Scientist: Our target is a putative NAD(P)H nitroreductase from Bacillales, and the binder is a 70-residue minibinder.

Target sequence: MTIADTIRSRRSIRSFNARPVSTDLIVELLNDAVWAPNHGMREPWRFILAERAEAKEHVASLMLESVQNMKLMKLMPGKLQQALKNKISRMPAHLIVVMKNEKDHHKQEEDYAAVSCVIQNFQLLAWEQGLGMIWSTMEYIHSPIFCEGLSVKSDERIVGVLHMGYFDKTPKPKSRTSAEQKLTLL

Starting design: GFDVDLSGMSRKELRKALRKILRELVKHGFMDEDDDFFKYFVDDDLDDLDDDDLKSYINFFSQIVAFLVN

Co-folded model of the target and the binder:
């Protein structure tokens, strides 16, 4: 499979089968993924992996508490609360991608781009292994409850949570606008 | 996800979109139409939400449906 084939075939996966995800495989793929370009060799990323049952339960509980603390969500029906907690705790693995903050806004933008490259490298590498994921940036990941519960420091932020696992169904592709339509030749 | 382009939608269109999304949760058993939570978000008589609030809830519940229904 060529790099182009992998880029075009990769899908966001939200439904996973029961096959466990190997921590050793995730570490191996991350070691390749971190070969993204990054200005100043700051390497502004770190990772938190929740693969063991208790760790996944912890992430699910923090997510639910964070959502319940949002305006107008404290009265969410119990059925919905339990369904959300169960879904997150039963997913095969969660990779929380954390970034060191920079006071200089230019460096912060460079570093966010660098972390995003690492995430995309990881998604493509995982896809070649049959491991699917979705990169979630839902608002709750920025809450103090979620961040502090995962020991994310005040000079850091979560860039995303990658929910990952093996899967049985590949979603249909969505098209892209041809690059020529957004290209200006000078 | 269930990212929906909400730019240019009228307030009436936003309310309709939110109601449709919450009804997916009702259809799949995650809430009831009689729940005060459901009525708060879809009943025009109780709607004190501005357009930005509506867009935020549409985005949030679209992602919730994506997690739970698919």

How does it sit?

Colleague: It covers a largely hydrophobic surface. Binder Phe37, in helix 2, lies against target Met73, Leu75, Met76 and Pro77, while helix 3 runs from target Leu72 past Leu84 to Arg14. Every structure and affinity here is computed, with no measurement behind it.

Scientist: What happens when the binder changes leucine 49 to phenylalanine, phenylalanine 60 to aspartate and leucine 68 to methionine?

Colleague: Predicted affinity decreases sharply, and no reliable binding arrangement emerges. The original residues touch target Leu72, Met73 and Leu84, respectively, among others. A charge in that greasy patch could be costly, but the substitutions cannot be separated.

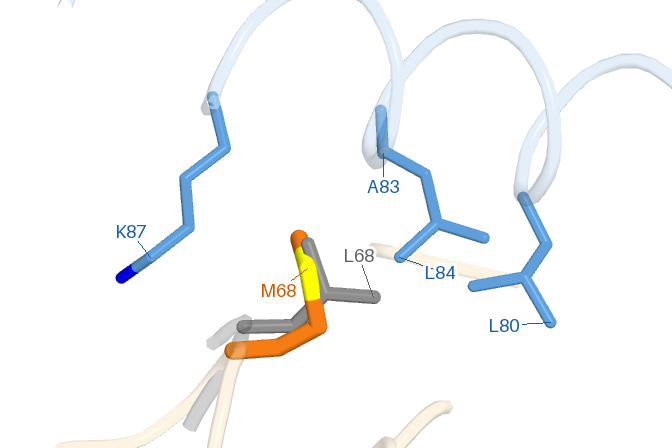
Leucine 68 to methionine near target Ala83, Leu84 and Lys87, with the old side chain gray, the new one orange and target residues blue. Dashes in these pictures mark polar contacts in a single prediction; a bond that most other predictions lack is treated as absent in the text.

Scientist: And phenylalanine 37 to methionine?

Colleague: Predicted affinity increases, making this the working design. Methionine keeps the ring's partners, while binder Tyr40 gains target Leu75 and binder Phe41 gains target Leu72. A flexible chain may let helix 2 settle closer.

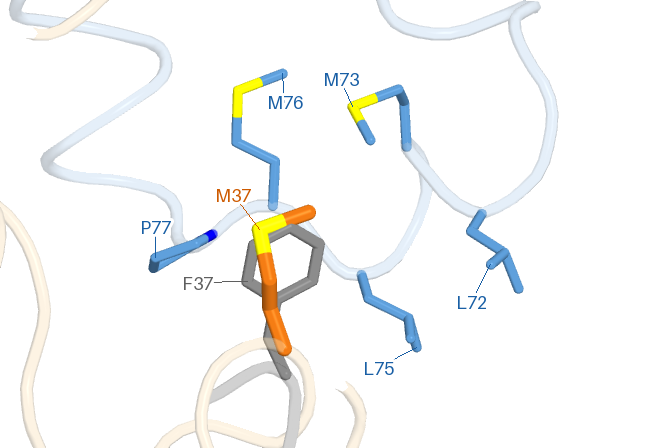
Phenylalanine 37 to methionine beside target Met73, Leu75, Met76 and Pro77.

Scientist: What about glutamate 33 to lysine, serine 56 to glutamine and phenylalanine 67 to leucine?

Colleague: This variant increases predicted affinity and becomes the working design. Positions 33 and 56 stay clear of the target. Leu67 retains target Lys87 and Ile88 but gives up Met91, His163 and a backbone hydrogen bond to Lys87, so the contacts don't explain the gain.

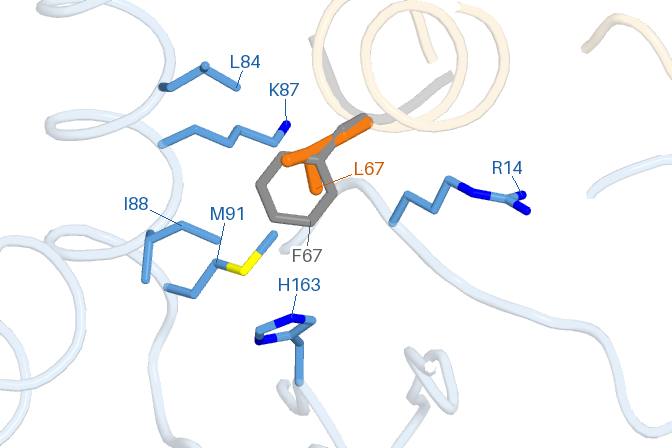
Phenylalanine 67 to leucine near target Lys87, Ile88, Met91 and His163.

Scientist: Asparagine 59 to glutamine?

Colleague: Predicted affinity holds about level, so the working design stays. Neither amide, on helix 3, has a lasting target contact.

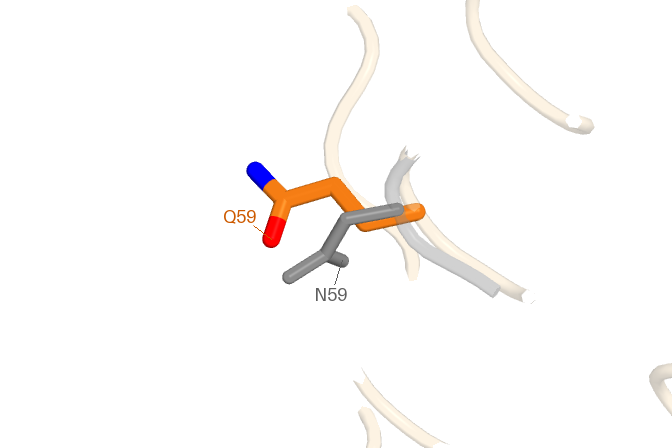
Asparagine 59 to glutamine, with no target residue close enough to draw.

Scientist: How about aspartate 35 to alanine?

Colleague: There is a large decrease in predicted affinity, so it is dropped. This loop position now only grazes target Pro77. Binder Tyr40, Phe41 and Leu67 lose hold of target Leu75, Leu72 and Ile88, respectively, although binder Asp53 gains a salt bridge to target Lys71. Aspartate may shape the loop that positions helix 2.

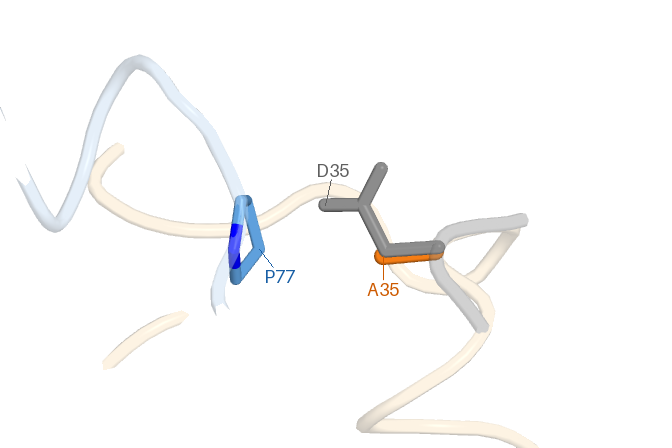
Aspartate 35 to alanine beside target Pro77.

Scientist: Phenylalanine 30 to tyrosine, aspartate 44 to glycine and phenylalanine 60 to valine?

Colleague: Predicted affinity increases, and all three enter the working design. Tyr30 reaches target Leu80 as well as Ala83, while position 44 remains away from the interface. Val60 keeps only target Met70, but binder Gln56 now meets Met70 too, and binder Tyr57 rests against target Lys71. Removing a bulky ring may let neighbors approach, though no substitution is isolated.

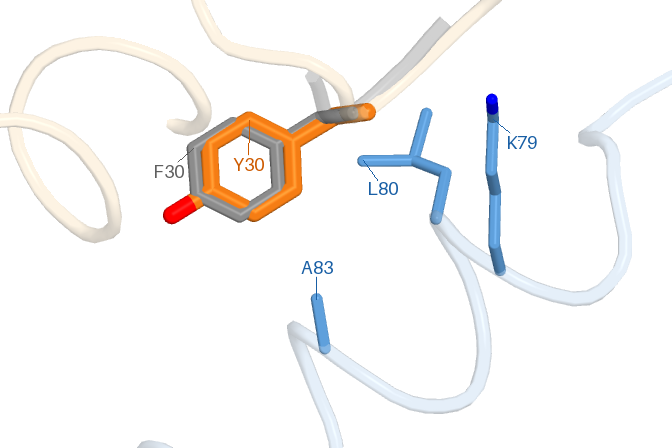
Phenylalanine 30 to tyrosine near target Lys79, Leu80 and Ala83.

Scientist: Tyrosine 57 to tryptophan, glutamine 63 to tyrosine and leucine 67 to isoleucine?

Colleague: The variant decreases predicted affinity and is set aside. Trp57 loses target Lys71, including the hydrogen bond to its backbone, and binder Leu25 and Phe61 lose target Leu80 and Met73. Those losses may outweigh Tyr63's new hydrogen bond to target His163 and Ile67's contact with target Met91.

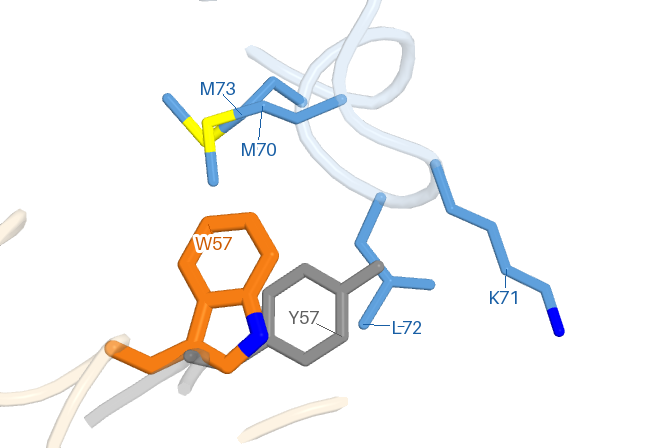
Tyrosine 57 to tryptophan beside target Met70, Lys71, Leu72 and Met73.

Scientist: What of leucine 25 to valine, aspartate 32 to histidine and tyrosine 40 to phenylalanine?

Colleague: Predicted affinity decreases steeply, so none is kept. Val25, in helix 1, still touches target Leu80. However, His32 forfeits aspartate's salt bridge to target Lys79, and Phe40 holds target Leu72 but loses Leu75. Either loss could contribute.

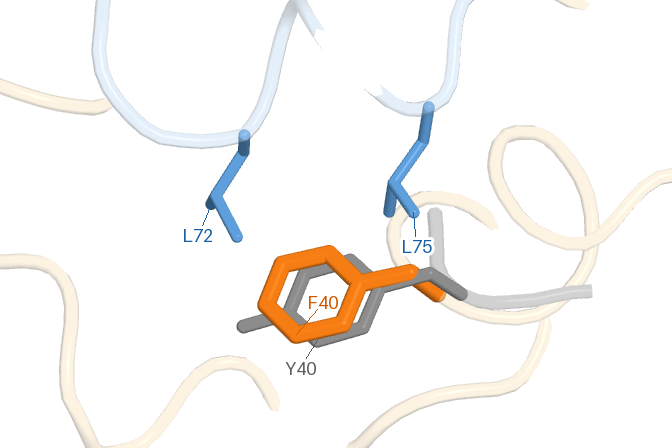
Tyrosine 40 to phenylalanine near target Leu72 and Leu75.

Scientist: Aspartate 35 to methionine, glutamine 56 to phenylalanine and leucine 67 to phenylalanine?

Colleague: A large decrease in predicted affinity rules this out, and the binder's placement becomes uncertain. The old residues meet target Pro77, Met70, and Lys87 with Ile88. Given the alanine result, losing Asp35 is a plausible cause.

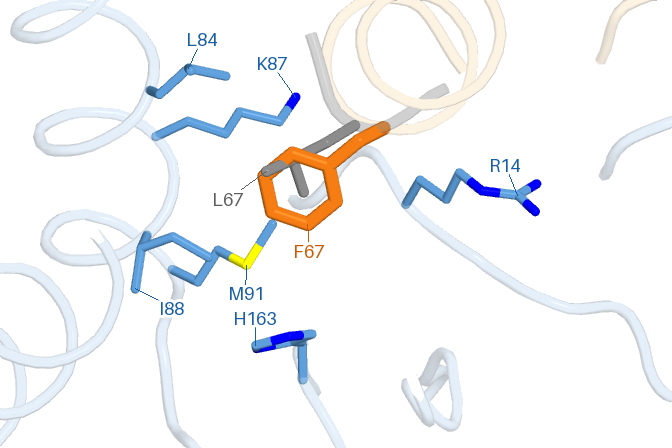
Leucine 67 to phenylalanine near target Leu84, Lys87, Ile88 and Met91.

Scientist: Aspartate 35 to glutamine, valine 60 to isoleucine and leucine 67 to valine?

Colleague: Predicted affinity decreases greatly, and the working design stands. Ile60 adds target Met73, Val67 trades target Ile88 for Leu84, and binder Gln56 loses target Met70. Gln35 still touches target Pro77, so if position 35 is responsible, aspartate's charge or shape probably matters beyond that contact.

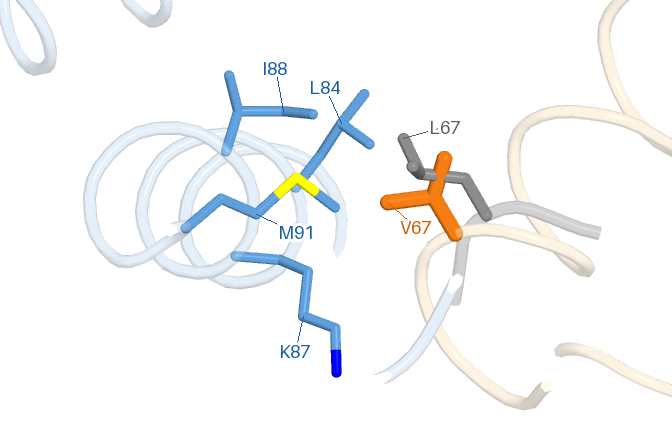
Leucine 67 to valine near target Leu84, Lys87 and Ile88.

Scientist: Glutamine 63 to asparagine?

Colleague: It makes little difference to predicted affinity and isn't adopted. The shorter amide still reaches target Met138.

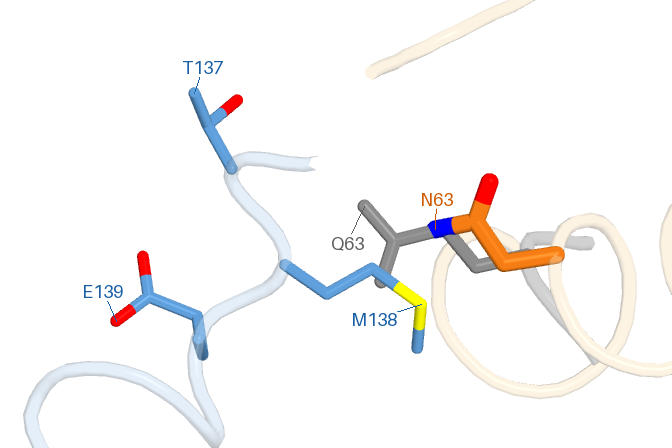
Glutamine 63 to asparagine beside target Thr137, Met138 and Glu139.

Scientist: Tyrosine 57 to leucine?

Colleague: Predicted affinity decreases, so tyrosine stays. Its ring spans target Met70 through Met73, whereas leucine only brushes Lys71 and Met73 and cannot make the hydrogen bond. Binder Tyr30 and Gln56 also lose target Leu80 and Met70. Binder Leu49 and Asp53 pick up target Lys71, the latter through a salt bridge, apparently without compensating.

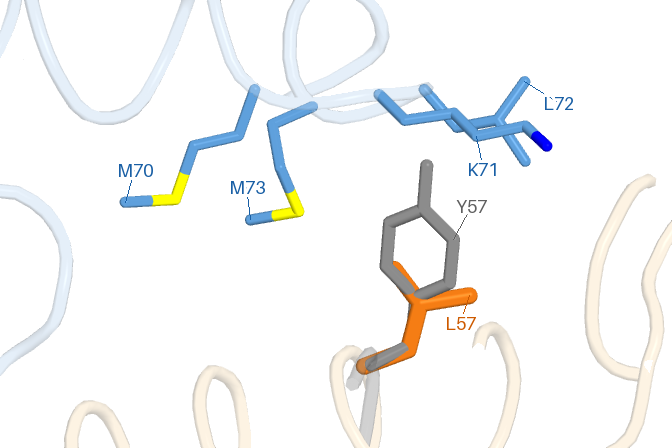
Tyrosine 57 to leucine beside target Met70, Lys71, Leu72 and Met73.

Scientist: Phenylalanine 2 to histidine, leucine 49 to valine and isoleucine 64 to leucine?

Colleague: Together they decrease predicted affinity sharply and are discarded. In the binder's loops, His2 and Val49 hardly reach their target partners, Arg14 and Leu72. Leu64 retains target Leu84. Thinner coverage may contribute, but the cause isn't isolated.

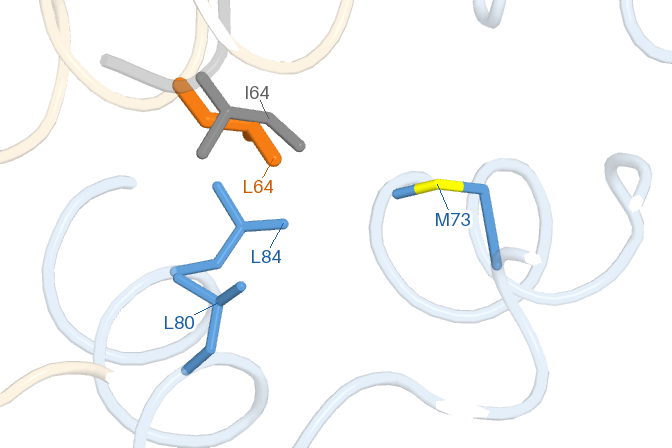
Isoleucine 64 to leucine near target Met73, Leu80 and Leu84.

Scientist: Leucine 49 to serine, glutamine 63 to isoleucine and asparagine 70 to leucine?

Colleague: Predicted affinity decreases heavily, with no dependable complex, so the working design remains. The original residues touch target Leu72 and Met138 and make a backbone hydrogen bond to target Ser15. Small, polar serine would plausibly cover Leu72 poorly, though any of the three could be responsible.

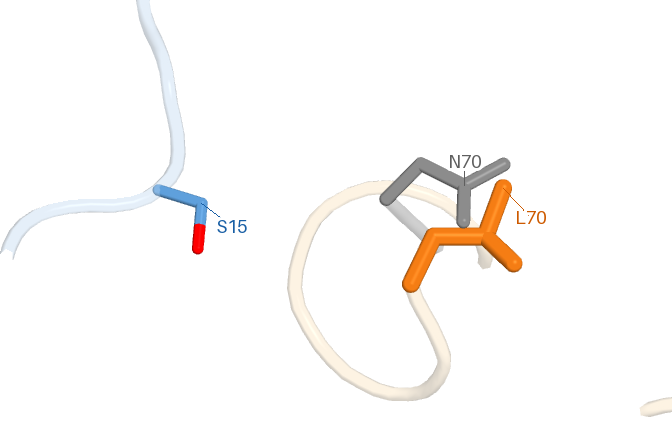
Asparagine 70 to leucine beside target Ser15.

Scientist: Alanine 66 to aspartate?

Colleague: Predicted affinity is essentially unchanged, and alanine stays. Both residues merely skim target Arg14 from helix 3, so the opposite charges yield no salt bridge. Binder Tyr30 loses target Leu80 without evident cost.

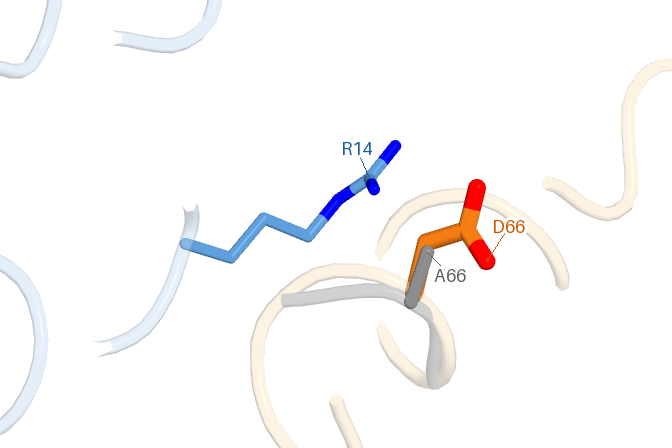
Alanine 66 to aspartate near target Arg14.

Scientist: Phenylalanine 2 to valine, aspartate 50 to serine and glutamine 63 to asparagine?

Colleague: The variant about matches the working design in predicted affinity and doesn't replace it. Val2 largely lets go of target Arg14, position 50 stays off the interface, and Asn63 keeps target Met138. Binder Tyr30 again loses target Leu80. The ring at position 2 appears dispensable.

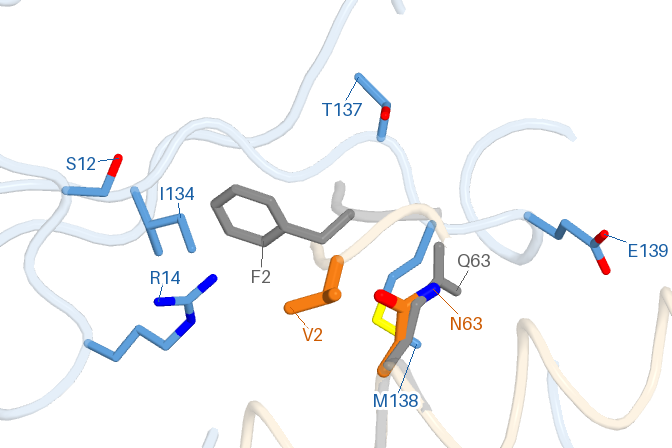
Glutamine 63 to asparagine and phenylalanine 2 to valine, near target Arg14 and Met138.

Scientist: Glutamine 56 to phenylalanine by itself?

Colleague: Predicted affinity barely moves, so glutamine stays. The ring meets target Glu139 instead of Met70, which binder Val60 also loses. This tolerance suggests that the earlier variant containing Phe56 suffers mainly from its other substitutions.

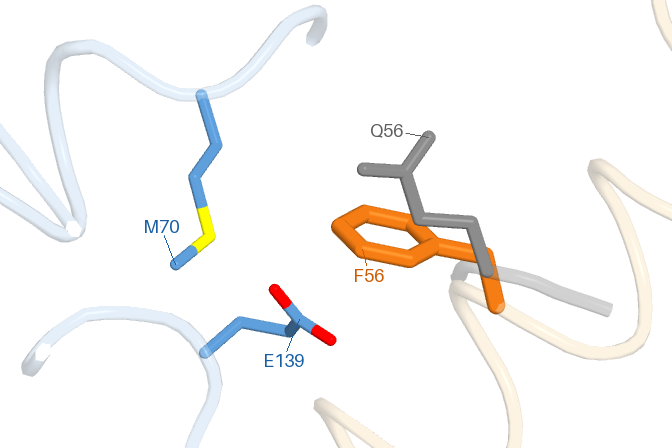
Glutamine 56 to phenylalanine near target Met70 and Glu139.

Scientist: Glycine 1 to threonine, phenylalanine 2 to aspartate and methionine 37 to valine?

Colleague: Predicted affinity decreases by a wide margin, so they are left out. Position 1 stays free, and Asp2 forms a salt bridge with target Arg14. Val37 keeps target Leu75 but loses Met73, Met76 and Pro77. Valine is probably too short there, though it isn't tested alone.

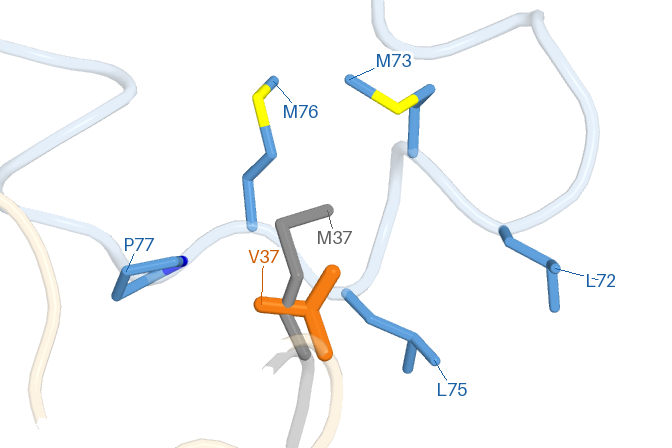
Methionine 37 to valine beside target Met73, Leu75, Met76 and Pro77.

Scientist: Which design comes out best?

Colleague: The one carrying Tyr30, Lys33, Met37, Gly44, Gln56, Val60 and Leu67. Its predicted affinity is far above the start's, and its interface is modelled with confidence.

Final design: GFDVDLSGMSRKELRKALRKILRELVKHGYMDKDDDMFKYFVDGDLDDLDDDDLKQYINVFSQIVALLVN

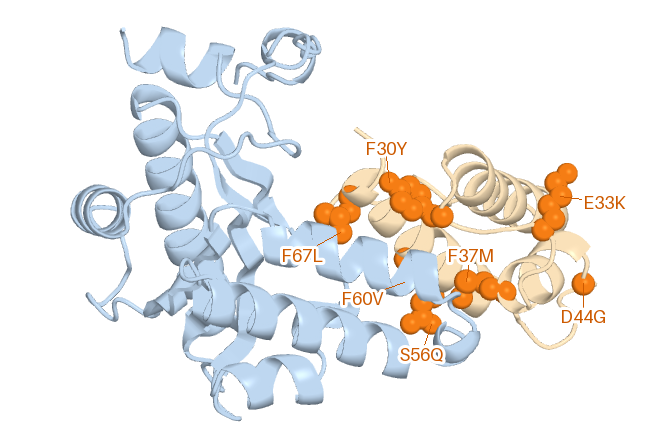
The final complex, with the target pale blue, the binder pale orange and side chains that differ from the start as orange spheres.

Scientist: So what does this target want from a binder?

Colleague: The predictions favor hydrophobic coverage from target Met70 to Ile88, supported by a few polar contacts. The clearest binder preferences are long, flexible methionine at 37, aspartate at 35 beside target Pro77, and tyrosine at 57, offering both a ring and a hydrogen bond to target Lys71's backbone.

Grouped substitutions give weaker support to binder Tyr40 and Leu49 over target Leu72, Asp32 opposite target Lys79, Tyr30 by target Ala83, and modest aliphatic residues at 60 and 67. Binder positions 2, 56, 59, 63 and 66 look more tolerant.

The predictions argue against replacing Asp35 or Tyr57 and, less firmly, against shortening 37 or 49 or putting a charge at 60. They also disfavor trading hydrophobic coverage for a salt bridge at the edge.